# Editing a nanobody against a type 11 methyltransferase

The target is a type 11 methyltransferase from Planctomycetota, or possibly one domain of it.

Target sequence: MERQLEPEAMDDELEVAAYDEMGHDTVNQAFVDDFLAIDAPTPSDWSVLDLGAGTAQIPMLLAEACPGCAITAVDLSSPMLSLARKNIERAGLGGRITLRMANSASLPFADNQFDAVISNSLIHHLPEPIESLREAVRVLQPDGQLFVRDLFRPACSKTLEQIVATYAGSESTTQQQLLRQSLHAALKLEEVEKLLADLEDFDGEVKVTSDRHWTLSGRKR

Starting nanobody, numbered sequentially rather than by an antibody scheme: QVQLVESGGGLVQTGGSLRLSCAASGRTSSNTAFGWFRQAPGKEREFVSSIFAIVDNTFYANSVKGRFTISRDNAKNTVYLQMNSLKAEDTAVYYCAANDKGTYDIRKPSDYDYWGQGTQVTVSS

Computed backbone of the complex, before any changes:
Amino acid sequence: MERQLEPEAMDDELEVAAYDEMGHDTVNQAFVDDFLAIDAPTPSDWSVLDLGAGTAQIPMLLAEACPGCAITAVDLSSPMLSLARKNIERAGLGGRITLRMANSASLPFADNQFDAVISNSLIHHLPEPIESLREAVRVLQPDGQLFVRDLFRPACSKTLEQIVATYAGSESTTQQQLLRQSLHAALKLEEVEKLLADLEDFDGEVKVTSDRHWTLSGRKR
Amino acid sequence: QVQLVESGGGLVQTGGSLRLSCAASGRTSSNTAFGWFRQAPGKEREFVSSIFAIVDNTFYANSVKGRFTISRDNAKNTVYLQMNSLKAEDTAVYYCAANDKGTYDIRKPSDYDYWGQGTQVTVSS
Repeated sequence: MERQLEPEAMDDELEVAAYDEMGHDTVNQAFVDDFLAIDAPTPSDWSVLDLGAGTAQIPMLLAEACPGCAITAVDLSSPMLSLARKNIERAGLGGRITLRMANSASLPFADNQFDAVISNSLIHHLPEPIESLREAVRVLQPDGQLFVRDLFRPACSKTLEQIVATYAGSESTTQQQLLRQSLHAALKLEEVEKLLADLEDFDGEVKVTSDRHWTLSGRKR
Repeated sequence: QVQLVESGGGLVQTGGSLRLSCAASGRTSSNTAFGWFRQAPGKEREFVSSIFAIVDNTFYANSVKGRFTISRDNAKNTVYLQMNSLKAEDTAVYYCAANDKGTYDIRKPSDYDYWGQGTQVTVSS
């Protein structure tokens, strides 16, 4: 099936609330666990940038699992960041997580600034994902880690509906539609492999993480 | 543990069709992937196709796209490879494989934990 881009960032407060209420805990925890397992034991002085952090669920899980991590979380969506700020305050993590509105394709950070760049569920929103991946590599320190995960696009609508029924069957109609939109906007695995091949100064790999997710990971040279 | 048994190999003429079966037994999870690999004489084992146990996400090597179709029958716990428009270069031993662990490369044989014994496919001109 052809890729259908989402029209813009999630700027509807009702959609943001519905998104934040979805049962993402298992998937988000697996993301954090998999990321931290690459460099176990975890470094004591890490600076981590989260691209497309949304309501900050992954940054908060990371802050709990990695006491030595200082996290910068960026997103373009003002409603997402507003809810993220509330979530961080309620968790008592304001000293650990810094929020910033930024475009991942033109990051307001210096070269070689972060020890790690992470991203979950951002790539499918981007019409030109390569620009954001180049920025991610630019802001990484030499030998810094990139860890990016997202859905891959199913071959047909039947498979897409099977995924929605399997993984979002007990969610609301709004929440099911969010997943459908993400699957339509997602890259195919071979498209992710091409993005990896086009990245300069980077040694990495693309793997399948689930029956619907890919992971691009590796290190800046 | 997963046990895999292939069947359905044989001799076929160029342009013909063949259907391979892989009977799976043992415990699988929702993330279990099944793959078909092949090995021609003097060559490394190469990826052909894969499918997941629950969701019908499928992958194909470029050399077989449009000619081969992977499918499964969950009631029989069996994975199939329908091979159409066969060519001489499709001659190989075909292996069924499975991976039920986390992150892996779908095209890399070393990332699959379980293997069948193989079934010979010979395409004559």

All structures here are computed, and every binding outcome is a prediction drawn from them, not a measurement.

## The CDR2 and CDR3 loops

The first mutant combines I54K in CDR2 with G102I and K108R in CDR3. I54 makes a backbone hydrogen bond to target Q162, G102 grazes target V208 and T209, and K108 has no lasting partner. Following these edits, the complex is predicted to be about equally stable. K54 reaches target T166 and R108 pairs with target E205, but R108 also nears the positive target K207, and binder Y104 loses its backbone bond. Gains and losses may cancel, and the starting sequence remains the working design.

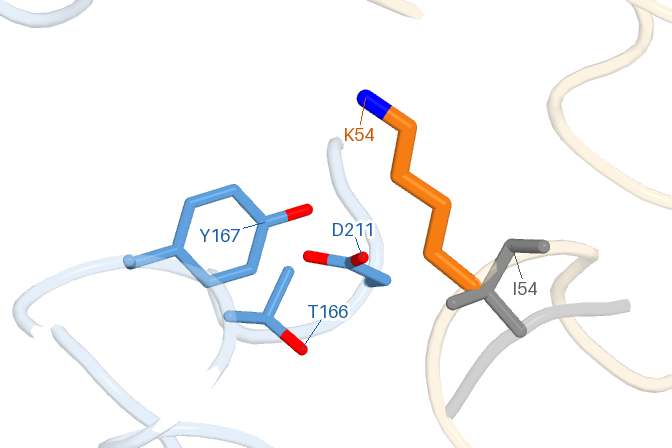
I54K near target T166, Y167 and D211, with the old side chain gray, the new one orange and target residues blue. These views use one predicted model apiece and draw its polar contacts as dashes; a bond that most other predictions lack is treated as absent in the text.

Next come S30T, D105S and I106Y. S30 and D105 only brush the target, whereas I106 rests against target L189 and V208. This variant is predicted to bind far worse. No reliable pose emerges, so crowding by the larger tyrosine is only a conjecture.

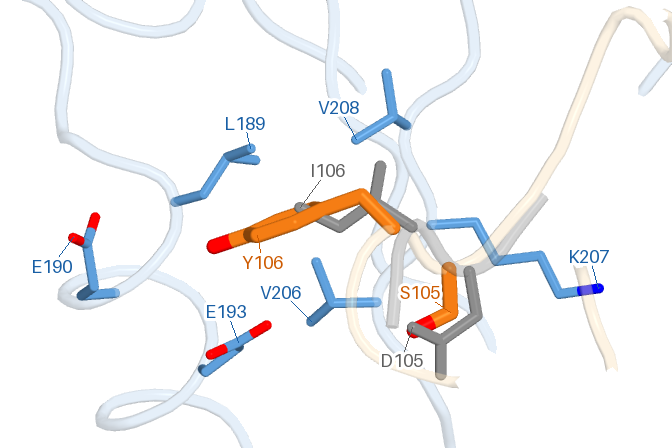
I106Y and D105S near target L189, K207 and V208.

V55W, F59Y and Y104A alter side chains that meet target I163 and D211, target F152 and L189, and target V208, respectively. The expectation is that binding weakens greatly. The binder cannot be placed with confidence, although tryptophan may be too bulky and alanine removes an aromatic packing surface.

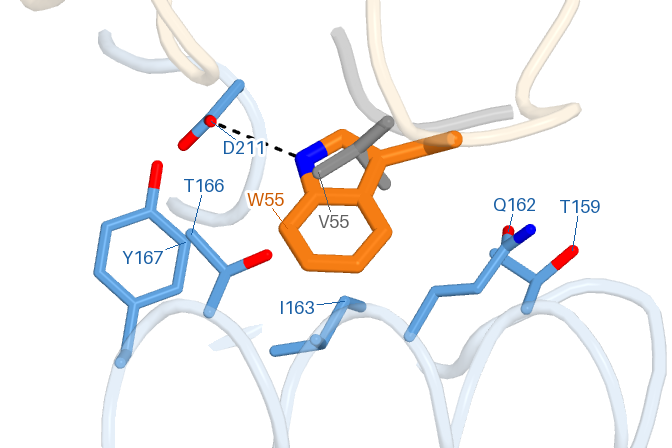
V55W near target Q162, I163 and D211.

F52L, V55I and N57L all lie in CDR2. F52 covers target V208, S210 and D211, V55 meets target I163 and D211, and N57 hydrogen-bonds to that aspartate's backbone. Following the edits, the modelled complex is far less stable. L52 retains only target D211, leucine cannot replace N57's hydrogen bond, and both backbone bonds to target Q162 disappear. The loop probably sits less snugly.

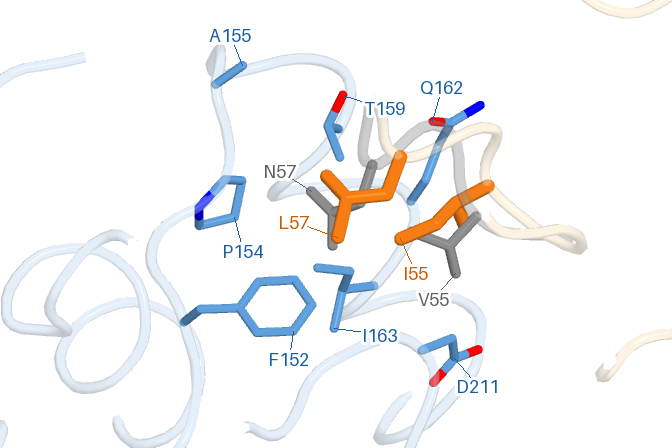
V55I and N57L near target F152, I163 and D211.

N31H, F52Y and I106V span all three loops. N31 and F52 share target S210, while I106 bridges target L189 and V208. The variant is expected to bind much worse. Y52 adds a hydrogen bond to the target S210 backbone, but H31 disengages and the shorter V106 misses target L189. Lost packing may outweigh the new bond.

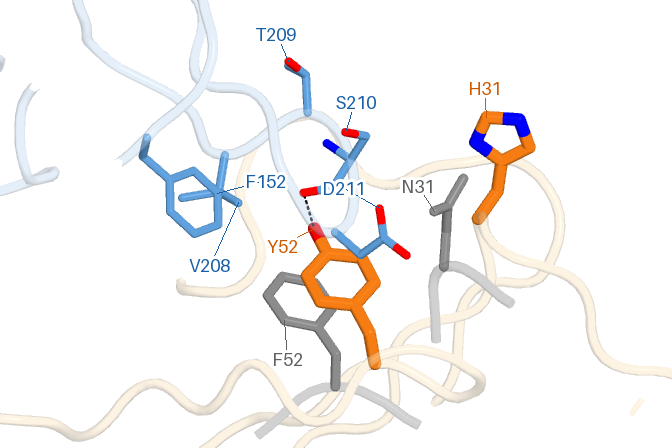
F52Y and N31H near target V208, S210 and D211.

## The target helices and the 209–211 loop

I54K, N57I and G102I are also made on the starting sequence. I54 bonds to target Q162, N57 contacts target F152 and D211, and G102 hardly reaches the target. The prediction is that binding strengthens, and this mutant becomes the working design. K54 meets target T166, I57 lies against target F152 and T159, and I102 covers target T26, V27 and A30. Binder T103 also bonds to target D34. The first mutant shared two of these edits without benefit, so I57 may help seat I102 on its helix, although the mutants also differ at 108.

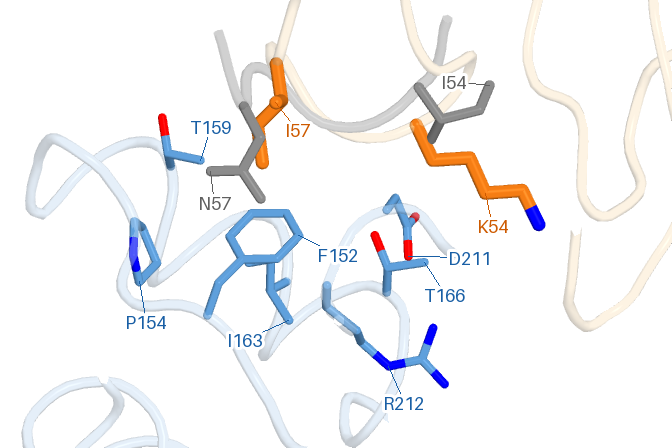
N57I and I54K near target F152, T159 and T166.

D100P, I102T and Y104F follow. D100 has no regular partner, I102 covers the helix around target V27, and Y104 now engages target T209 and S210. With these edits, the computed complex is much less stable. T102 leaves the helix and F104 only skims the target. Threonine probably offers too little nonpolar surface, and proline may reshape CDR3.

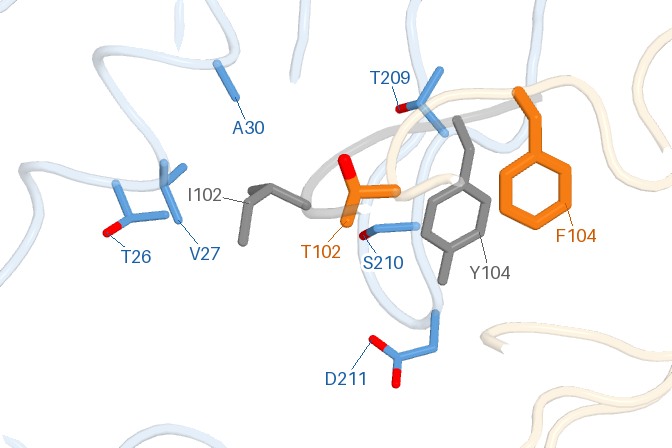
I102T and Y104F near target T26, V27, A30 and T209.

T103S, D105E and I106P also alter CDR3. T103 bonds to target D34 and leans on target R149, D105 forms a salt bridge with target K207, and I106 touches target V208. This variant binds worse in the prediction. S103 keeps its bond but loses the packing, E105 trades the salt bridge for a bond to the target V208 backbone, and P106 still meets that valine. Losing threonine's methyl group and the charge pair may explain the decline.

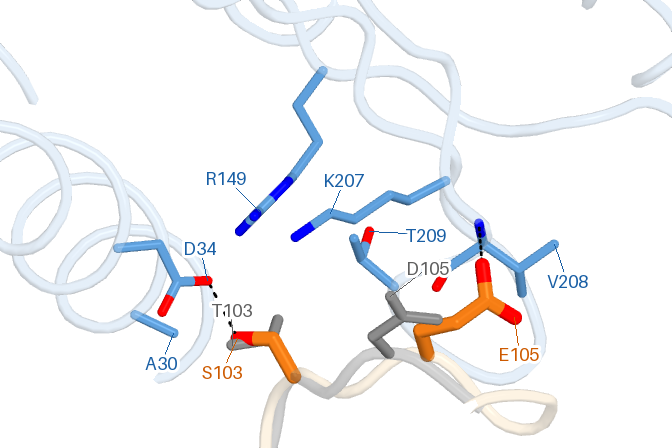
T103S and D105E near target D34, R149 and K207.

The next mutant carries V55I, D56E and I102G. V55 contacts target I163 and D211, D56 bonds twice to target Q162, and I102 rests on its helix. Binding is expected to weaken sharply. I55 spreads across more of the target, but the longer E56 loses its bonds and glycine has no side chain to cover the helix. These losses plausibly dominate.

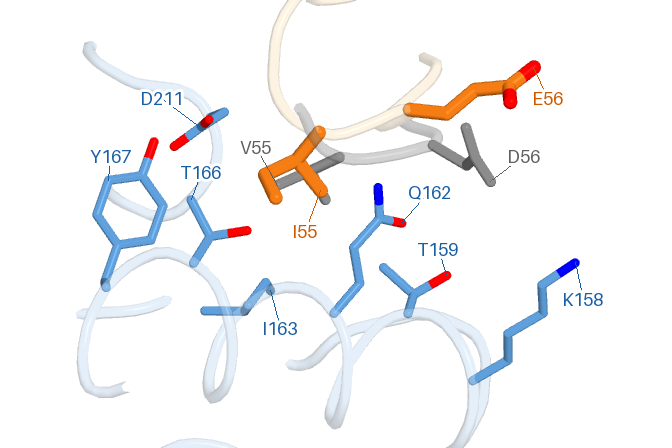
V55I and D56E near target Q162, I163 and T166.

F52W, F59N and T103Y replace residues touching target S210 and D211, target L189 and V208, and target D34 and R149, respectively. Following the edits, predicted stability falls steeply. W52 and Y103 broaden their packing, but N59 disengages and the bond to target D34 vanishes. Extra bulk apparently cannot make up for those interactions.

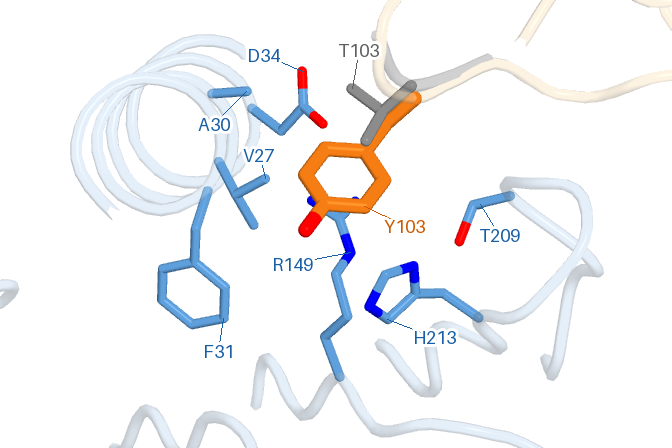
T103Y near target V27, A30, D34 and R149.

D56Q, I57T and T103N affect D56's bonds to target Q162, I57's packing against target F152 and T159, and T103's bond to target D34. The variant is modelled as binding far worse. T57 gains a bond to the target D211 backbone, but Q56 and N103 lose their hydrogen bonds, and binder I102 leaves its helix. Polarity alone seems insufficient without matching geometry.

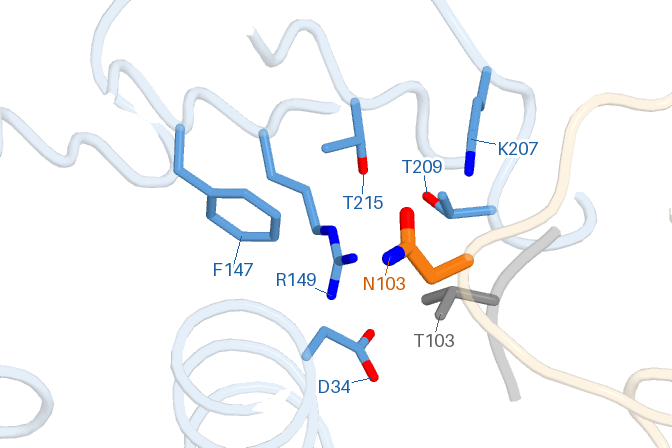
T103N near target D34 and R149, with the old binder overlaid on the new pose.

## The rim and centre of the interface

N31I and A33V in CDR1 accompany K108R in CDR3. None of the old residues consistently touches the target in the working design. The prediction is that binding strengthens, so all three edits are carried forward. The new side chains also lack lasting partners, so direct contacts do not explain the gain. Binder K54 gains a backbone bond to target Q162 and Y104 settles against target T209, perhaps reflecting a shift in the loops, though the salt bridge to target K207 is lost.

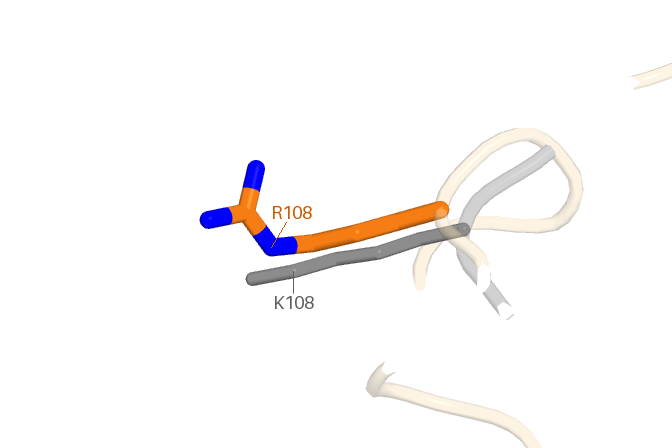
K108R, with no target residue close enough to draw.

V55T, F59I and I106F come next. V55 meets target Q162, I163 and D211, F59 covers target L189 and V208, and I106 pairs its backbone with that valine. After these edits, the modelled complex is far less stable. T55 bonds to target D211 and F106 extends along target V208 to S210, but I59 makes little contact and binder I102 loses its helix. Poorer nonpolar packing at those two positions is a plausible cause.

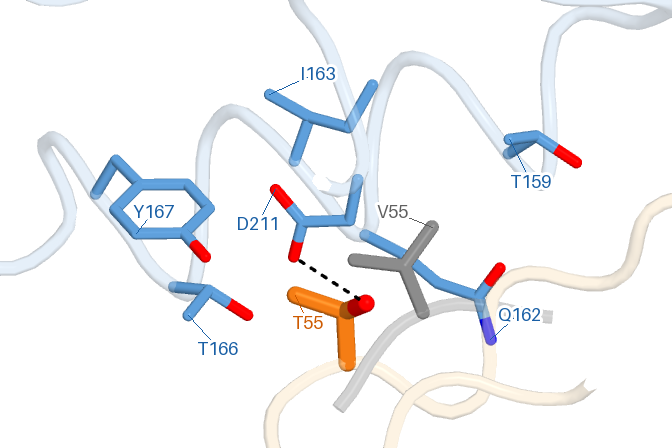
V55T near target T166, Y167 and D211.

F52L, T103Y and D105N change the ring against target S210 and D211, the hydroxyl bonded to target D34, and the acid beside target K207. This variant is predicted to bind much worse. It has no dependable pose, so contacts cannot explain the result.

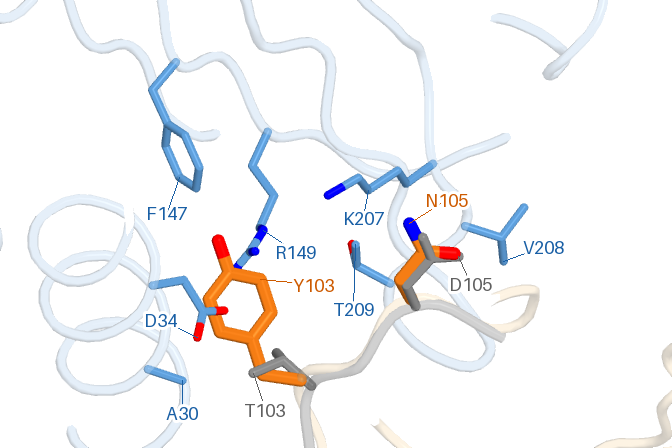
T103Y and D105N overlaid on the earlier design's pose, near target D34, R149 and K207.

## The whole interface

The best design carries N31I, A33V, I54K, N57I, G102I and K108R. Its interface is confidently modelled, and it is predicted to bind far better than the starting nanobody.

Final sequence: QVQLVESGGGLVQTGGSLRLSCAASGRTSSITVFGWFRQAPGKEREFVSSIFAKVDITFYANSVKGRFTISRDNAKNTVYLQMNSLKAEDTAVYYCAANDKITYDIRRPSDYDYWGQGTQVTVSS

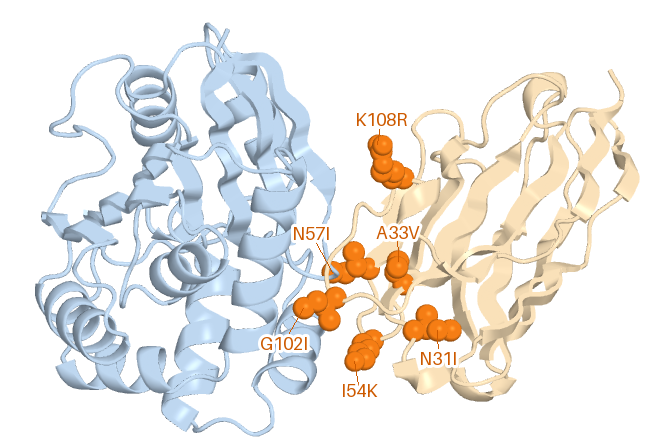
The final complex, with the target pale blue, the binder pale orange and side chains that differ from the start as orange spheres.

In CDR2, the predictions favor F52 against target S210 and D211, K54 against target T166, compact V55 beside target I163, and D56 bonded to target Q162. They also favor nonpolar I57 on target F152 and T159, and aromatic F59 over target L189 and V208.

In CDR3, they favor hydrophobic I102 on the helix at target T26 and A30, a small hydroxyl-bearing T103 for target D34, and D105 beside target K207. Binder Y104 and I106 add packing and pair their backbones with target T209 and V208.

Mutants that resize binder residues 52, 55, 59 or 106, remove the nonpolar bulk at 102, or break the hydrogen bonds at 56 and 103 are predicted to bind worse. These changes are best avoided, although each was tested alongside others and its individual cost is uncertain.